The target is a DNA alkylation repair protein from Bacteroidota, possibly just one domain of it. The site, approached here by a nanobody, is a mostly helical surface with a short loop.

Target: MILPLCFERIQFIPYLDLIEKYSFDSRNFVKKAVNWALRQIGKRNKELGILALHCSQRILLQQHKSAQWIAKDAIRELNDKWN

Starting nanobody: QVQLQESGGGLVQAGGSLRLSCAASGSLTSLSVTGWYRQAPGKEREFVAGIFNSGITNYADSVKGRFTISRDNAKNTVYLQMNSLKPEDTAVYYCAVDDVLYSDGNLNDPGDWQYWGQGTQVTVSS

A model of the two together, with the target as the first chain:
């Protein structure tokens, strides 16, 4: 296990879980903050980009209207950056 | 332009199994999502399961543990393995595809998916 990559993954996985949890919050401030955090994690490096993209895909499939924008916006940005 | 063809529907006894297929033709990005919906007579079309090309999946609570969605990327085909079938699973099953890069729609609204198949009937006898 490469320590720097493993360390970053361990640090950010709990934040991705929180992002998924709060993606269902319809308050505009929360929605924008969750989307921002998801995109910042995913832009950090390519491995975190993959994890954030998968998080975004799980959010999109959870069938919550308020989460649709968060997930689609993040998927588009992360695809543009890494693909 | 994408065209979808479902197959594998039919009549089966309760407790039995069926495997549905959704074959896609045309160009889809690697960020496309395929979903299965079903509609029983007199009811609204409801989400059953979805899968991204990445393999990320989700299921409606009513089918978790009994249905498995999977994807064969070489054949551009999505499958729905339906086990332990119940009479309440009787419905027309539709596949749908949405290309997330080019869609503004809400995936929990059936009308917002970009492409739909014609549907295949599943009938589960008691």

Structures and binding effects alike are computed, not measured, and may be mistaken. Numbering is sequential along each chain. Changes are always in the nanobody, and the residues they touch belong to the target. Each mutant is compared with its parent, the best design so far.

Q: Val33 in CDR1 grazes the target's Leu61, and Ser103 in CDR3 hydrogen-bonds to Lys72 and Arg76. Does Val33Phe + Ser103Glu help or hurt?

A: It hurts predicted binding badly. No reliable pose emerges, so contacts cannot tell us which change is responsible.

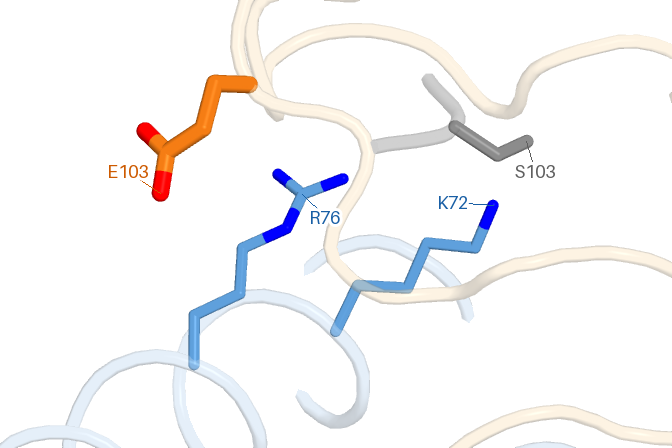
Ser103Glu on the parent's pose near Lys72 and Arg76, with the old side chain gray, the new one orange and target residues blue. Here and below, any dashes link polar atoms that lie close in one sampled model; the description keeps to bonds found in a majority of the models.

Q: Ile56 in CDR2 rests against the target's His54, Gln57 and Arg58, and Leu101 in CDR3 against Arg76 and Asn79. Tell me if Ile56Tyr + Leu101Trp compromises binding.

A: Yes, severely, in the prediction. The complex has no dependable pose. Either aromatic ring may be too bulky for its place.

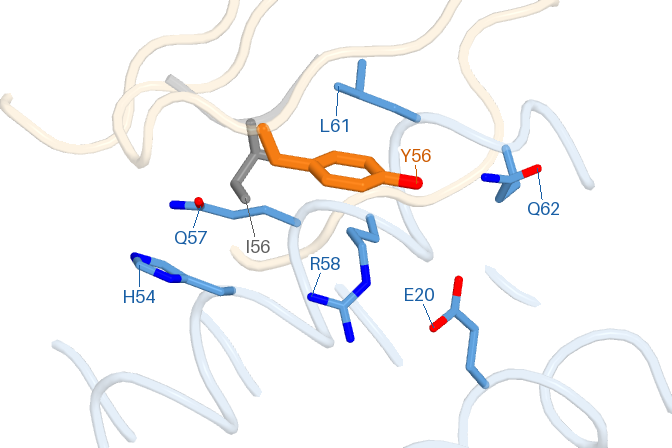
Ile56Tyr on the parent's pose, with target residues including His54, Gln57 and Arg58.

Q: In CDR2, Gly50 brushes Leu61, Phe52 lies against Gln57, Leu60 and Leu61, and Ser54 hydrogen-bonds to Gln57. Does Gly50Thr + Phe52Leu + Ser54Asp compromise binding relative to the parent?

A: Yes, it is predicted to. Thr50 meets Leu61, but Leu52 misses Leu60 and Asp54 drops the hydrogen bond. Either loss could matter.

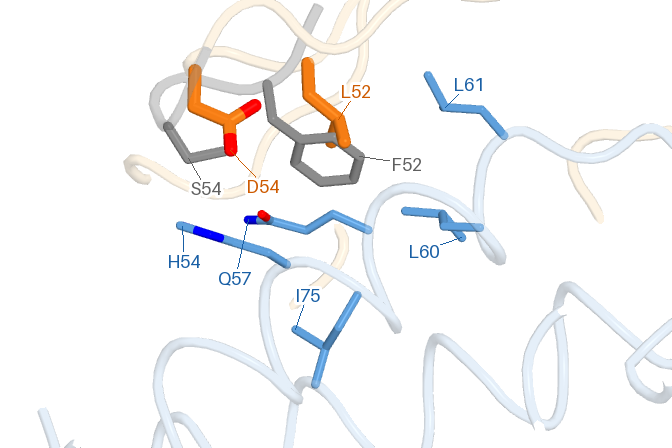
Phe52Leu and Ser54Asp beside the target's His54, Gln57, Leu60 and Leu61.

Q: Asn58 in CDR2 touches Leu61 and hydrogen-bonds to its backbone. Does Asn58Arg help or hurt?

A: It hurts the prediction greatly. With no credible pose, all we learn is that arginine fits poorly in this parent.

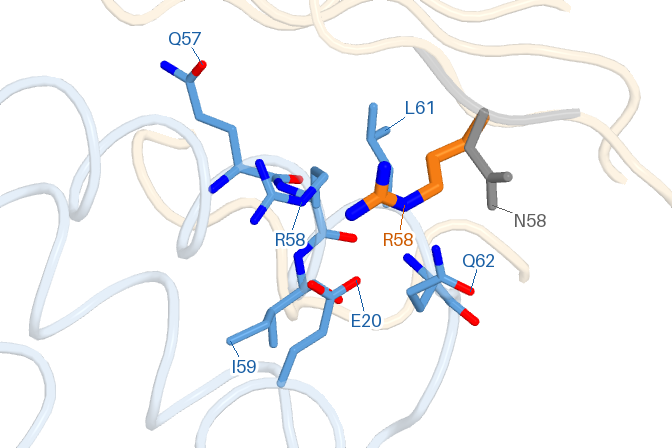
Asn58Arg on the parent's pose, with target residues including Leu61 and Gln62.

Q: Phe52 covers Gln57, Leu60 and Leu61, while Ser103 bonds to Lys72 and Arg76. Tell me if Phe52Tyr + Ser103Ala compromises binding.

A: Yes, predicted binding suffers heavily, and the pose is uncertain. A hydroxyl added beside leucines could be costly, as could removing the one that bonded to Lys72.

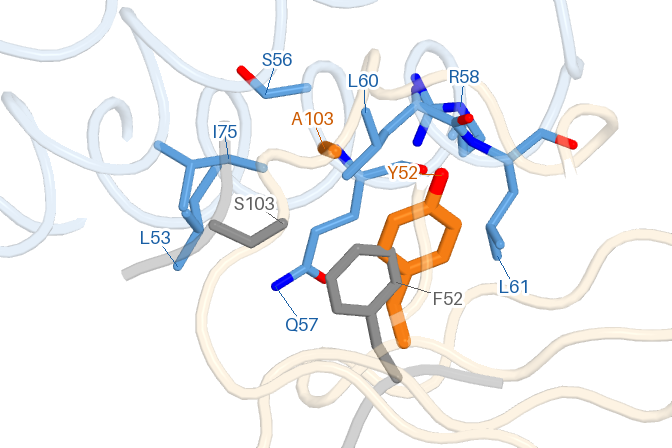
Phe52Tyr + Ser103Ala on the parent's pose, with target residues including Gln57, Leu60 and Leu61.

Q: Phe52 has those same partners, and the backbone of Gly105 in CDR3 bonds to Lys72. Does Phe52Met + Gly105Ser compromise binding relative to the parent?

A: Yes, in the model it does. Both positions keep their partners, but the nanobody's Leu31 leaves Ile75 and Ser103 loses its side-chain bond to Lys72. Perhaps flexible methionine supports the interface less well than a ring, or serine disturbs the loop.

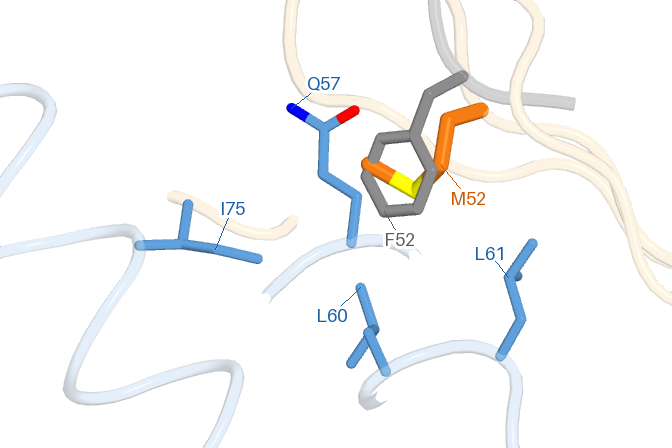
Phe52Met among the target's Gln57, Leu60, Leu61 and Ile75.

Q: Gly50 hardly reaches Leu61, and Ser103 bonds to both Lys72 and Arg76. Does Gly50Gln + Ser103His help or hurt?

A: It hurts, by prediction. Gln50 settles against Leu61, but His103 keeps only a backbone bond to Lys72, and the nanobody's Val100 loses that lysine. A loosened CDR3 may outweigh the gain.

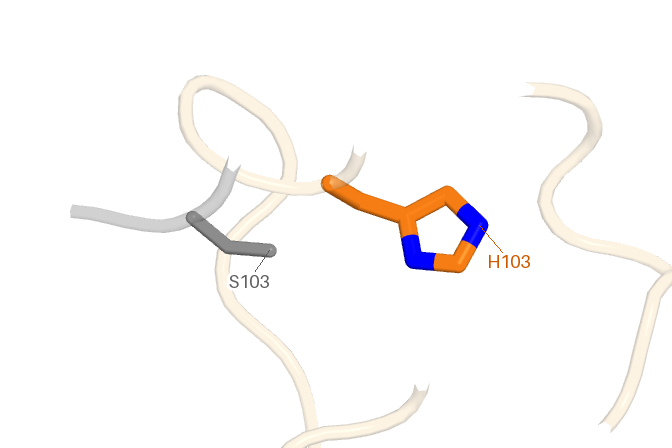
Ser103His, with the parent laid onto the mutant's pose and no target residue near enough to draw.

Q: Asn58 still holds the backbone of Leu61. Tell me if Asn58Phe compromises binding.

A: Yes, the predicted loss is large. The ring touches Leu61 and Gln62 but cannot make the hydrogen bond, which suggests that packing is no substitute for a donor here.

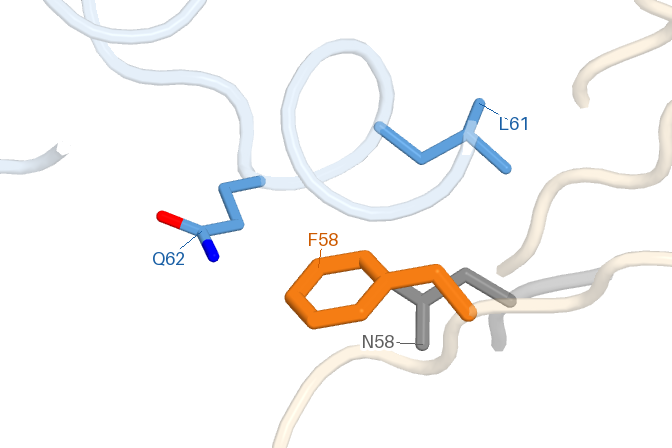
Asn58Phe beside the target's Leu61 and Gln62.

Q: Phe52 sits on Gln57, Leu60 and Leu61. In CDR3, Asp104 forms a salt bridge with Arg76, and Asn108 touches Gln63. Does Phe52Trp + Asp104Ser + Asn108Asp compromise binding relative to the parent?

A: No, it's a predicted improvement, and this mutant becomes the parent. Trp52 keeps the old partners, reaches Ile75 and hydrogen-bonds to the backbone of Gln57. Ser104 has no lasting contact, and Asp108 only skims Lys65 and Trp69. The broad indole with its NH donor is a plausible cause, though all three changes arrive together.

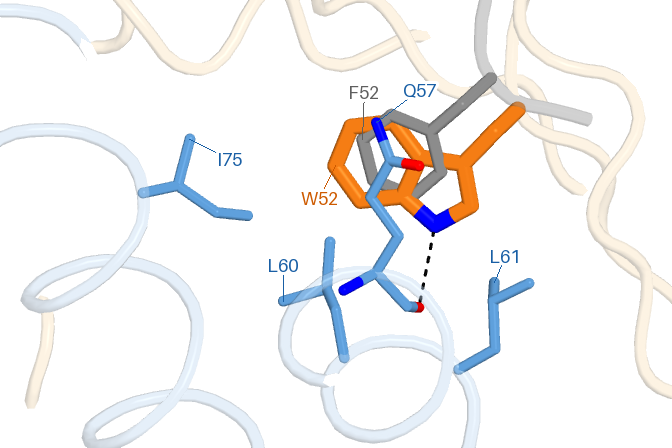
Phe52Trp among the target's Gln57, Leu60, Leu61 and Ile75.

Q: Leu31 in CDR1 now leans on Leu53 and Asn79. Does Leu31Gln help or hurt?

A: It helps predicted binding and is carried forward. Gln31 keeps both contacts, adds Ile75 and hydrogen-bonds to Gln57, although the nanobody's Asp98 loses its salt bridge with Lys72. Glutamine probably suits this mixed patch because its stem packs while its amide bonds.

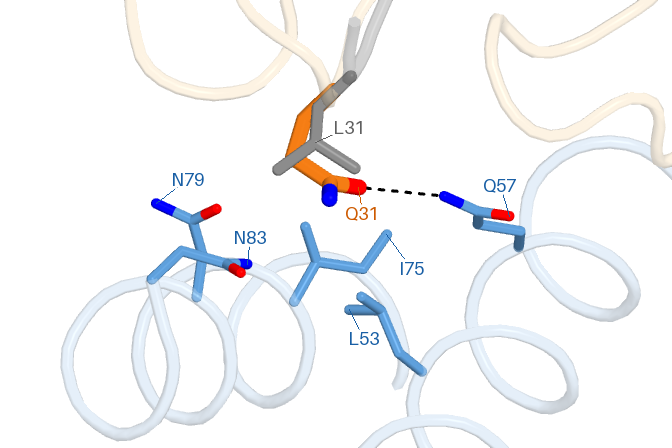
Leu31Gln with the target's Leu53, Gln57, Ile75 and Asn79.

Q: Trp52 spans Gln57, Leu60, Leu61 and Ile75, and bonds to the Gln57 backbone. Tell me if Trp52Asn compromises binding.

A: Yes, predicted binding falls sharply. Asn52 scarcely reaches Gln57 and Leu61. A small polar side chain probably leaves this largely hydrophobic patch uncovered.

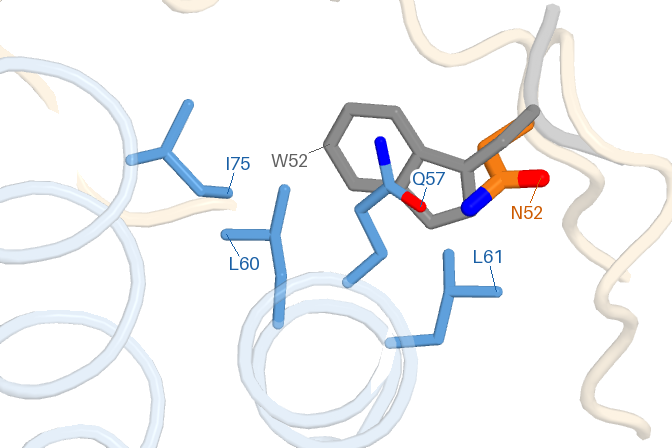
Trp52Asn near the target's Gln57, Leu60, Leu61 and Ile75.

Q: Ile51 in CDR2 grazes Leu61, Ser54 bonds to Gln57, and Asn106 in CDR3 touches Gln68. Does Ile51Gln + Ser54Asn + Asn106Phe compromise binding relative to the parent?

A: Yes, and by a wide predicted margin. Gln51 and Asn54 preserve the old contacts, but Phe106 merely brushes Trp69. The nanobody's Gln31 also loses Leu53, Gln57 and Ile75, suggesting a shift that we cannot pin on one change.

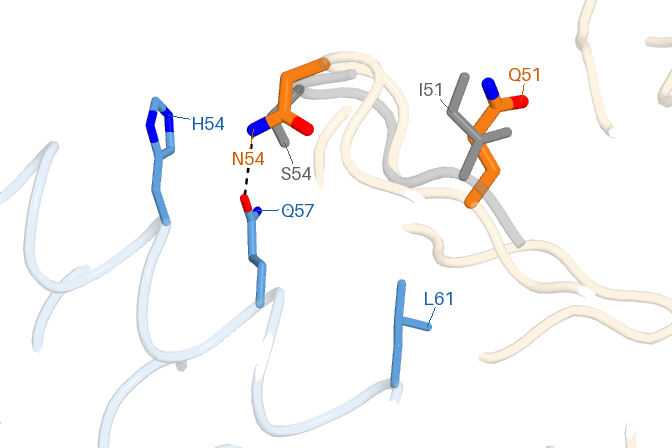
Ile51Gln and Ser54Asn near the target's His54, Gln57 and Leu61.

Q: Asn58 bonds to the Leu61 backbone. Leu107 in CDR3 touches Leu60, and its backbone bonds to Gln63 and Gln68. Does Asn58Arg + Leu107Gly help or hurt?

A: It helps in the prediction, giving a new parent. The nanobody's Arg58 keeps the backbone bond and packs against Leu61 and Gln62. Gly107 gives up leucine's contacts, but the nanobody's Trp113 reaches Leu61 and Asp98 regains Lys72. Arginine alone fared badly earlier, so its value seems to depend on context: perhaps glycine lets CDR3 resettle, or the intervening changes matter.

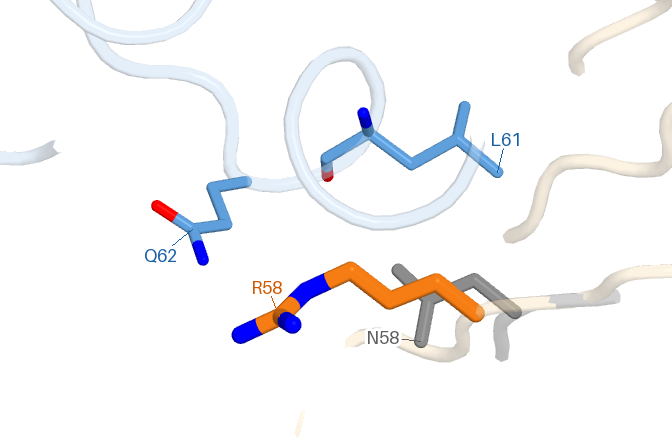
Asn58Arg beside the target's Leu61 and Gln62.

Q: Trp52 again lies across Gln57, Leu60, Leu61 and Ile75, bonded to the Gln57 backbone. Tell me if Trp52Phe compromises binding.

A: Yes, the model has it weaker. Phenylalanine touches the same residues but lacks the hydrogen bond, and the nanobody's Phe47 and Trp113 lose Leu61. This single reversal supports tryptophan's own contribution, probably through both its size and its donor.

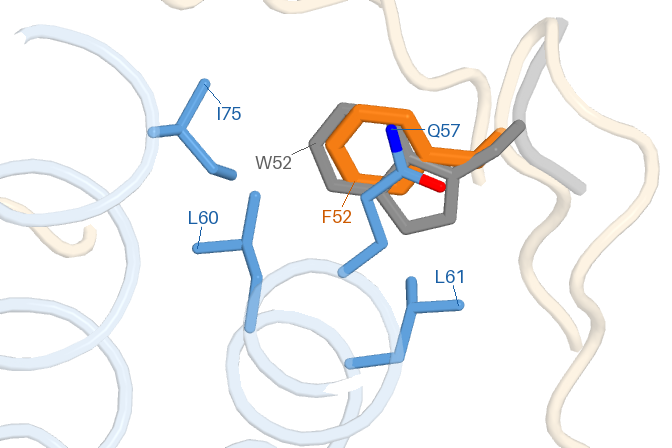
Trp52Phe among the target's Gln57, Leu60, Leu61 and Ile75.

Q: Leu101 rests on Arg76 and Asn79. Does Leu101Asp compromise binding relative to the parent?

A: Yes, expected binding drops. Asp101 hydrogen-bonds to Asn79 but gives up the packing and forms no salt bridge with Arg76. Nonpolar contact with the arginine seems worth more than a nearby opposite charge.

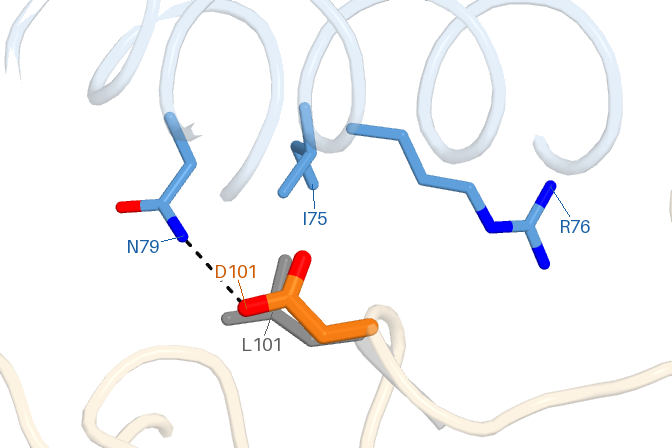
Leu101Asp near the target's Ile75, Arg76 and Asn79.

Q: Ser54 bonds to Gln57, Asn106 just brushes Trp69, and Gly107 skims Lys65 and Trp69. Does Ser54Glu + Asn106Leu + Gly107Val help or hurt?

A: It hurts predicted binding greatly. Glu54 keeps the bond, Leu106 only grazes Arg76, and Val107 finds no stable partner, while the nanobody's Trp113 loses Leu61. These small contact differences do not explain so large a drop.

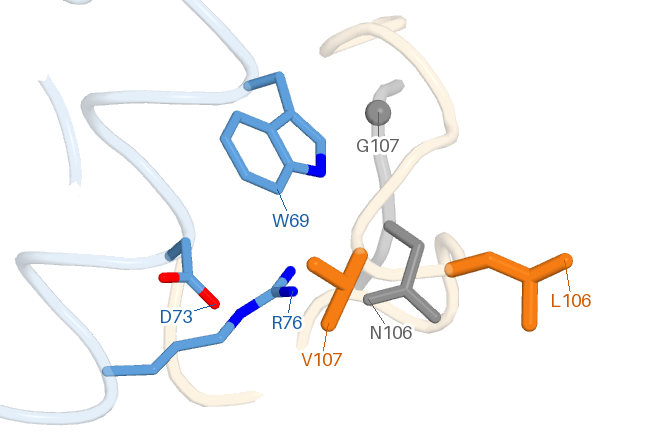
Asn106Leu and Gly107Val near the target's Trp69, Asp73 and Arg76.

The best design carries Leu31Gln + Phe52Trp + Asn58Arg + Asp104Ser + Leu107Gly + Asn108Asp. It is predicted to bind far better than the start, with a confidently modelled interface.

Final nanobody: QVQLQESGGGLVQAGGSLRLSCAASGSLTSQSVTGWYRQAPGKEREFVAGIWNSGITRYADSVKGRFTISRDNAKNTVYLQMNSLKPEDTAVYYCAVDDVLYSSGNGDDPGDWQYWGQGTQVTVSS

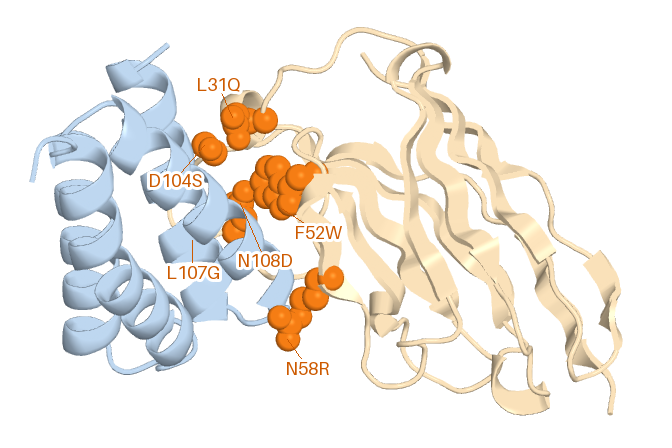
The final complex, target pale blue and nanobody pale orange, with side chains that differ from the start as orange spheres.

So what does this target want? The predictions favor a broad aromatic donor, tryptophan, at nanobody position 52, covering the target's Leu60, Leu61 and Ile75 and bonding to the Gln57 backbone. They favor glutamine at 31, which both packs and bonds, and leucine at 101 against Arg76 and Asn79. Position 58 appears to need a donor for the Leu61 backbone, with arginine succeeding only in the later design that also has Gly107. The nanobody's Ser54, Ile56, Asp98 and Val100 are retained contacts, none tested alone.

The predictions argue against smaller side chains at 52, phenylalanine at 58 and aspartate at 101. Mutants replacing Ser54 or Ser103, or putting hydrophobic bulk at 106, also fare worse, though always alongside other changes.